# Redesigning a minibinder against the PhiRv1 phage protein

The target was the PhiRv1 phage protein from Mycobacteriaceae.

Target sequence: MPVLSHEARHHRARVAALSRDRGSDDPELTQAQDDLRNAMLRERAKKIVDDWAPLTDQQRQDIAAILLTGSSRGSGDAA

Starting binder: SKYEEKLEKAIEAAEKVRKEQRKALIELLIKYREIVEKSQEEIEKMDLSFEEKLERLLEVYDEILEELKGKVEKLNDYYAKKIARAVRRAMNQ

Co-folded model of the target and the binder:
């Protein structure tokens, strides 16, 4: 099972490789940057929240759904 | 049995308060999500590199989650006391 820091390293390598040959508006570079940003934010927030005082499973699910994964969903108006 | 009826009422009372607690938590989380989203929008407008913007956004998360931790702890403590009172009432009636 891949470690979350492994996912971020993968996306960082993609950003570096694409940055050498692509313009800043390139859609593939933009997607790799978005993937890296999302992976690093998720990993940082999960580590911090896992260290909080006991939370119920429902509370952990609500925190993840609302704060950790929903900030850039495609249908944000519905969120 | 009458004891079983009191237990069922106590469970129902606790569940009602837990629903209130969940609603309060969701409202709190939405407030902080909006703060993060606004910060991200402002950071994206800055004349900074991708890596600098990402570092700034990670700092926002650190600050927001530290503040939110305190508020969630207070919310959980408040509702734990409210649940205990509701259960005590149901078991003593």
């Amino acid at each position: 099972m891949p470690v979350l820091s492994h996912e971020a390293r993968h996306h960082r390598a993609r950003v570096a490789a694409l940055s050498r040959d692509r313009g800043s508006d390139d859609p593939e570079l933009t997607q790799a940057q978005d993937d890296l940003r999302n992976a690093m934010l998720r990993e940082r927030a999960k580590k911090i929240v896992d260290d909080w005082a006991p939370l119920t499973d429902q509370q952990r699910q609500d925190i993840a759904a609302i704060l950790l994964t929903g900030s850039s969903r495609g249908s944000g108006d519905a969120a | 049995s009458k004891y079983e009826e009191k237990l069922e009422k106590a469970i129902e009372a606790a569940e009602k308060v837990r629903k209130e607690q969940r609603k309060a938590l969701i409202e709190l989380l939405i407030k902080y999500r909006e703060i993060v989203e606004k910060s991200q929008e402002e950071i994206e407008k800055m004349d900074l590199s991708f890596e600098e913007k990402l570092e700034r956004l990670l700092e926002v998360y650190d600050e927001i989650l530290e503040e939110l931790k305190g508020k969630v702890e207070k919310l959980n403590d408040y509702y734990a006391k409210k649940i205990a009172r509701a259960v005590r009432r149901a078991m003593n009636q």

Every structure and outcome here was computed with a structural model, so the effects are plausible predictions that no measurement has verified.

## 1. R22H, I26R and Y61V

We began with R22H, I26R and Y61V in the binder, and predicted affinity fell sharply. Consider what the original residues had been doing. On the binder's first helix, R22 formed a salt bridge with target D62 and leaned on Q58, while I26 lay against target I66. On its second helix, Y61 covered target L41 and A45.

The variant could not be placed reliably, so we could not trace its contacts or single out a replacement. The starting design remained the running best.

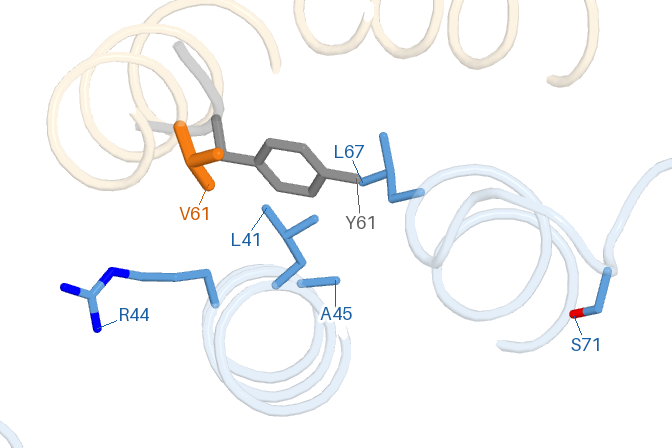
Y61V near target L41, R44, A45 and L67, with the old side chain in gray, the new one in orange and target residues in blue. Throughout, dashed lines are the polar contacts of just the one model drawn; the text counts only contacts that most of the models share.

## 2. F50N and N76F

The next step, F50N with N76F, was predicted to weaken binding greatly. Both sites lay on the second helix, where F50 had rested against target Q33 and L36 and N76 had hydrogen-bonded to target Q59. Notice that a nonpolar ring became an amide at one site, and the reverse happened at the other. Either could have been a mismatch, but the model found no dependable arrangement to examine.

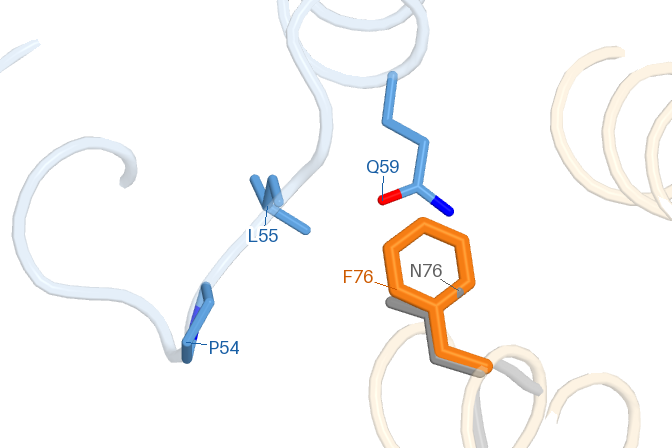
N76F laid onto the earlier design's pose, with target P54, L55 and Q59.

## 3. F50S and Y61I

With F50S and Y61I, the binder was far inferior by the score, and its position on the target was again uncertain. Serine offered little to replace the ring beside target Q33 and L36. Isoleucine kept position 61 hydrophobic, but it branches close to the backbone and may have fitted poorly against target L41 and A45. The starting design stayed in place.

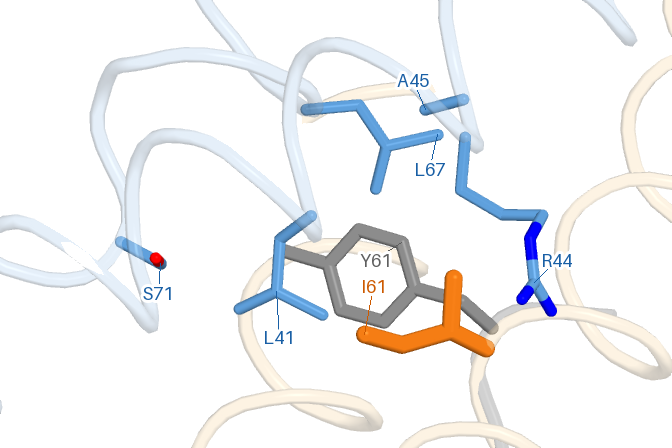
Y61I superimposed on the earlier design's pose, near target L41, R44, A45 and L67.

## 4. L57M

Here we had a single replacement, L57M, and predicted affinity rose. The leucine, on the second helix, had touched target R37 and L41, whereas the methionine touched only L41. Now look at the neighbors. Binder E44 gained a salt bridge with target R37, and binder L54 traded its contact with target L36 for one with M40.

The flexible, unbranched methionine may have let this region settle and allowed R37 to reach an acidic partner. This design became the running best.

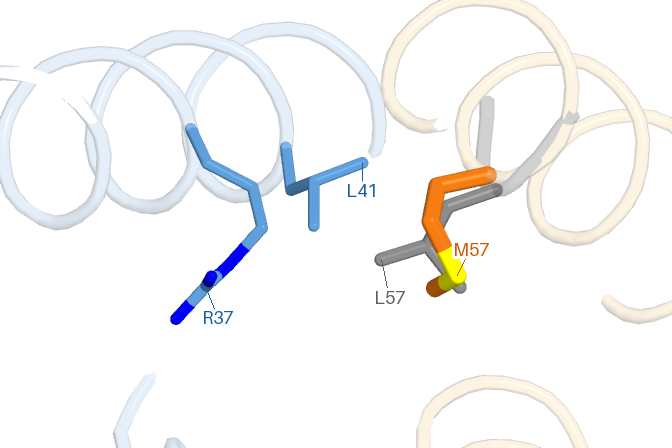
L57M beside target R37 and L41.

## 5. L29M, L58W and L68W

Combining L29M, L58W and L68W was predicted to weaken binding severely, so none was kept. In the running best, L29 nestled among target D62, I63, I66 and L67. Binder L58 met target M40, L41 and R44, and binder L68 met target W52. All the replacements were hydrophobic, but the tryptophans added considerable bulk. Crowding was a possible cause, though no trustworthy complex emerged to show it.

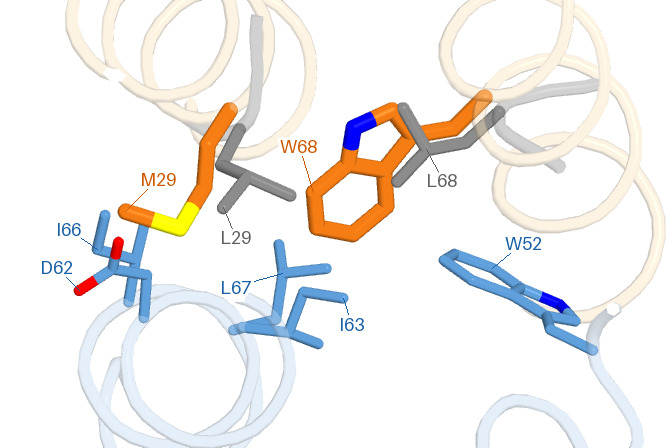
L29M and L68W laid onto the earlier design's pose, with target W52, D62, I63, I66 and L67.

## 6. R22Q, Y61M and N76S

Predicted affinity fell steeply with R22Q, Y61M and N76S. The neutral Q22 could not form the salt bridge and only grazed target D62. M61 kept target L41 but lost A45, and the shorter S76 gave up the hydrogen bond to target Q59.

Elsewhere, binder L65 picked up target W52, but binder L29 lost target L67 and the bridge from binder E44 to target R37 disappeared. The losses probably added up, and the L57M design remained the running best.

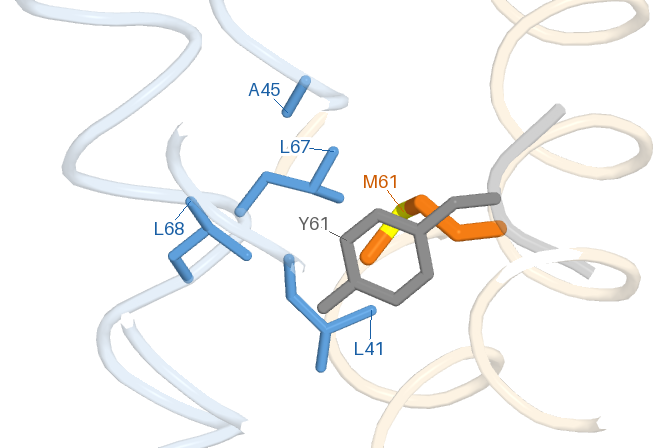
Y61M with target L41, A45, L67 and L68.

## 7. D62E and K69R

D62E and K69R left predicted affinity essentially unchanged. Both replacements on the second helix preserved charge. Binder E62 retained the salt bridge to target R44 and also reached I48, while R69 lay against target W52 as the lysine had. Binder Y61 even gained a hydrogen bond to the backbone of target L67. The extra contacts brought no clear benefit, and neither replacement was carried forward.

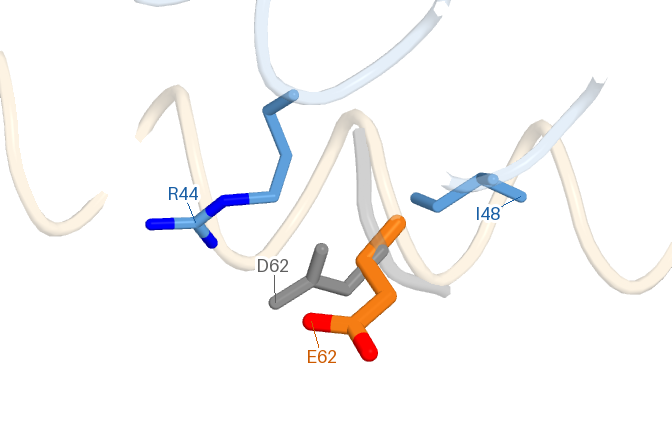
D62E beside target R44 and I48.

## 8. L29F, L58Q and L65F

The trio L29F, L58Q and L65F proved far inferior by the score and was dropped. F29 kept the leucine's partners, target D62, I63, I66 and L67. F65 held on to target A45 and I48 and added V49 and L67. Binder Q58, however, lost target M40 and L41, retaining only R44.

A polar amide may have been a poor cover for that hydrophobic patch. The larger rings could also have strained the fit, even while touching the same residues or more.

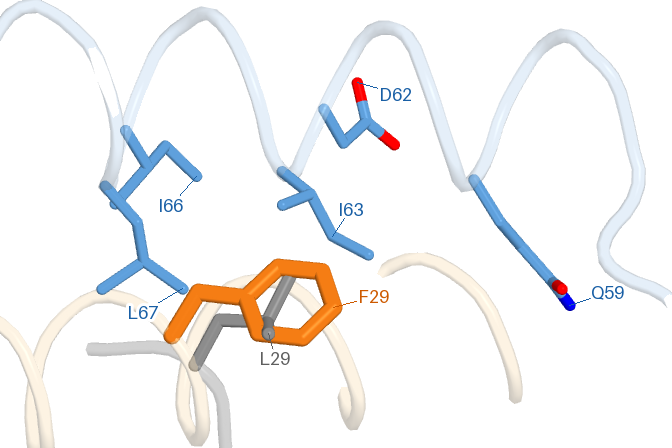
L29F among target Q59, D62, I63, I66 and L67.

## 9. L29T, L54E and L58E

When L29T, L54E and L58E came together, predicted affinity fell a long way, and the running best stood. The model could not settle on a bound structure. Threonine shortened the side chain facing target I63, I66 and L67. The glutamates put charge where leucines had covered target M40. Target R37 and R44 were nearby, but any attraction to them presumably failed to repay the lost hydrophobic packing.

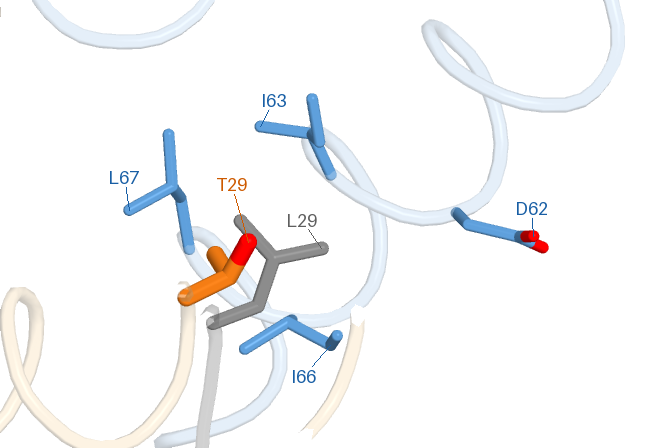
L29T with target D62, I63, I66 and L67.

## 10. E34K, Y61L and K69Q

E34K, Y61L and K69Q were predicted to strengthen binding, and all three entered the running best. Position 34, on the first helix, had no stable contact with the target before or after. Q69 stayed against target W52. L61 kept the tyrosine's partners, target L41 and A45, and added R44.

Leucine's shape may have suited this surface better than the valine, isoleucine or methionine tried earlier. But each of those came with other replacements, as did this one, so the credit belonged to the combination.

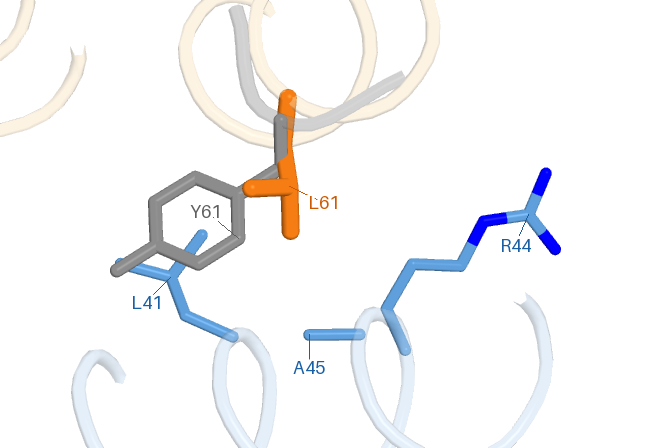
Y61L against target L41, R44 and A45.

## 11. L58W

On its own, L58W lowered predicted affinity and was not kept. The leucine had reached target M40, L41 and R44, but the tryptophan met only R44. Binder F50 gained target R37, while binder I26 lost target D62. Like charges also drew close: binder E44 to target D34, and binder K53 to target R37.

The large ring probably displaced its surroundings. Recall that glutamine here also lost target M40 and L41, suggesting that the site needed both a nonpolar surface and a modest size.

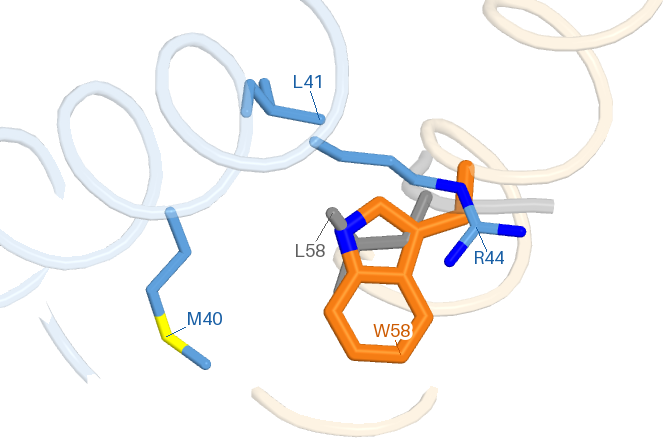
L58W with target M40, L41 and R44.

## 12. E51K and Q69E

The pair E51K and Q69E was predicted to weaken binding substantially, leaving the running best as it was. Position 51, on the second helix, made no lasting target contact in either form, and E69 still touched target W52. The visible loss was between binder M57 and target L41, which hardly explained so large a drop. Altered charge may have mattered, but we could not tell at which site.

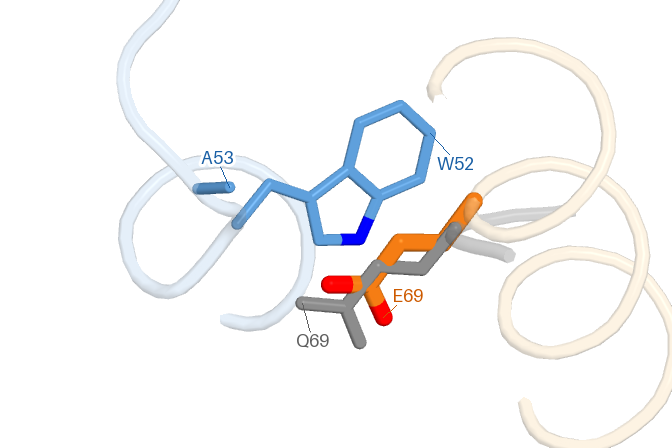
Q69E beside target W52 and A53.

## 13. R22V and F50W

R22V with F50W gave a design far inferior by the score, with no reliable placement on the target. Valine could not reproduce the arginine's salt bridge to target D62. Tryptophan kept position 50 aromatic, but needed more room beside target Q33 and L36. Either might have contributed, and both were discarded.

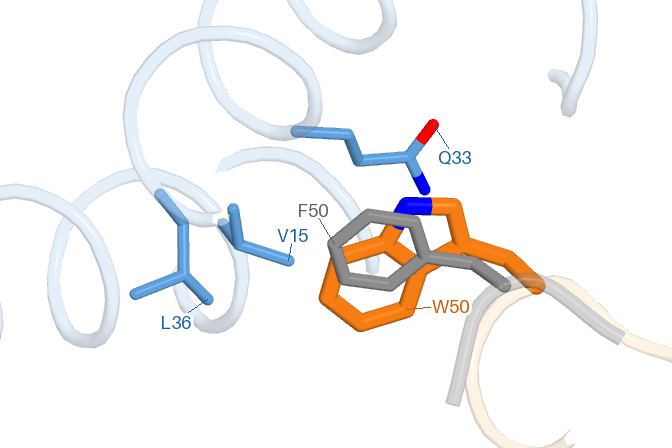
F50W with target V15, Q33 and L36.

## 14. E8K and Q40N

Predicted affinity rose with E8K and Q40N, both on the first helix, and this variant became the running best. Position 8 had no persistent target contact with either side chain, and N40 only brushed target L41, just as Q40 had. The contacts did not explain the gain. An effect on overall charge or on the binder's own helix was possible, but unproven.

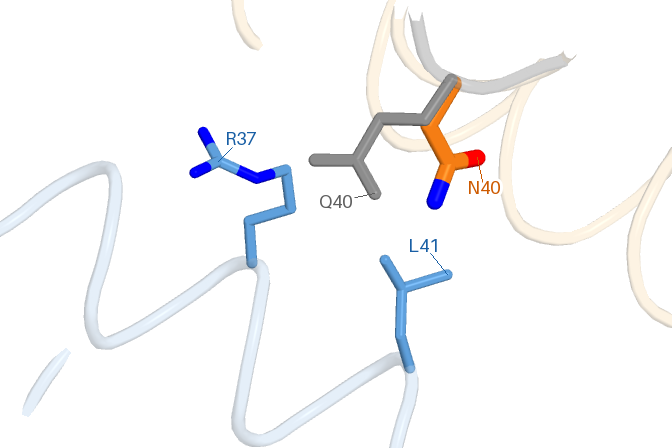
Q40N near target R37 and L41.

## 15. I26K, Q69R and K81R

With I26K, Q69R and K81R, the design was about level by the score, so the running best was retained. Binder I26 had touched target D62 and I66. The lysine kept only I66, perhaps through the hydrocarbon part of its side chain, and formed no salt bridge. R69 preserved the contact with target W52, and position 81 remained without a regular partner. These replacements seemed tolerated, although opposing effects could have canceled.

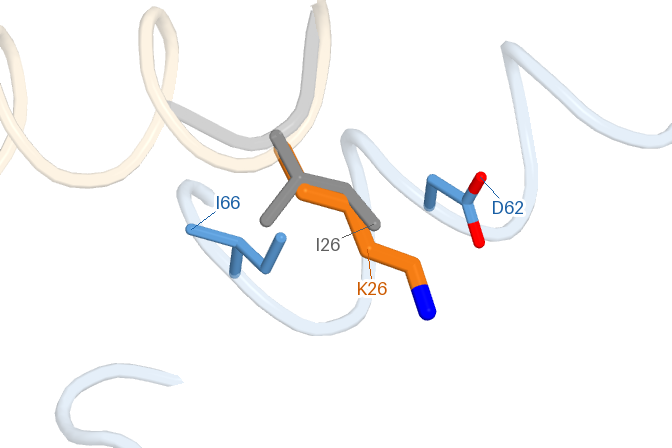
I26K beside target D62 and I66.

## 16. R22N and N76T

R22N and N76T were predicted to weaken binding markedly and were not adopted. The short, neutral N22 lost the salt bridge and only skimmed target Q58 and D62. T76 lost the hydrogen bond to target Q59 and made a faint contact with L55. Binder V72 gained target W52, but binder L29 lost target D62 and L67. As in step 6, removing both polar links appeared to loosen the packing nearby.

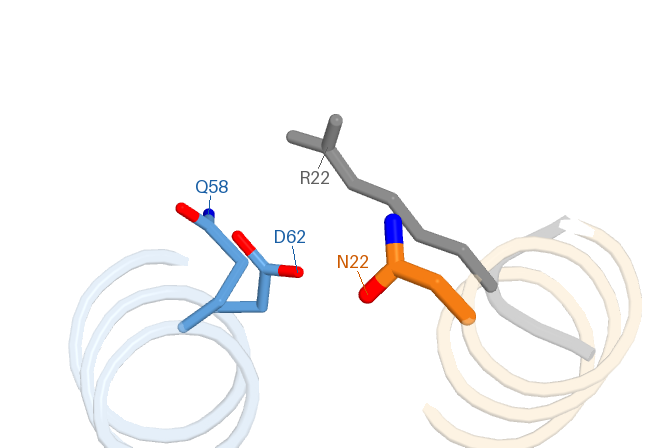
R22N with target Q58 and D62.

## What the predictions favored

The best design overall came from step 14 and carried E8K, E34K, Q40N, L57M, Y61L and K69Q. It was far superior to the start by the score, with a confidently modeled interface.

Final binder: SKYEEKLKKAIEAAEKVRKEQRKALIELLIKYRKIVEKSNEEIEKMDLSFEEKLERMLEVLDEILEELQGKVEKLNDYYAKKIARAVRRAMNQ

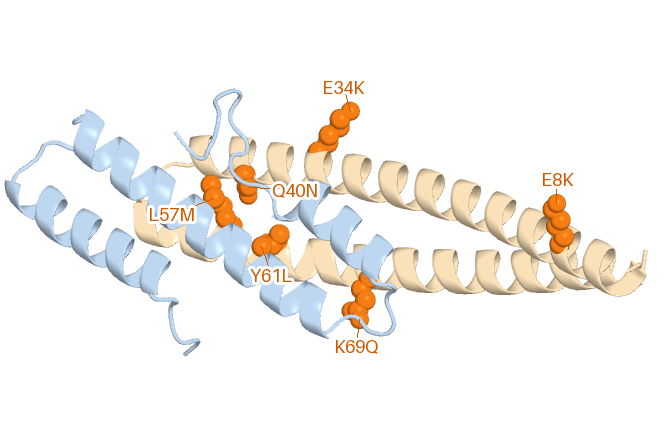
The whole final complex, with the target in pale blue, the binder in pale orange and side chains that differ from the start as orange spheres.

So what did this target want? The predictions favored medium-sized hydrophobic side chains along the binder's second helix: L54, M57, L58, L61 and L65, covering the target from L36 to I48. Evidence was most direct for methionine at 57 and for leucine over tryptophan at 58. Binder F50 covered target Q33 and L36, L68 and Q69 met target W52, and L29 on the first helix faced target I63, I66 and L67.

Around this packing, the favored design paired binder R22 with target D62, binder E44 with target R37, and binder D62 with target R44. Binder N76 supplied a hydrogen bond to target Q59. Glutamate at 62, arginine at 69 and lysine at 26 appeared acceptable.

The predictions argued against bulk at binder position 58, polar replacements for the packing leucines, and changes to R22, L29, F50 or N76. Apart from L58W, those warnings came from combined replacements, so the cost of each one remained uncertain.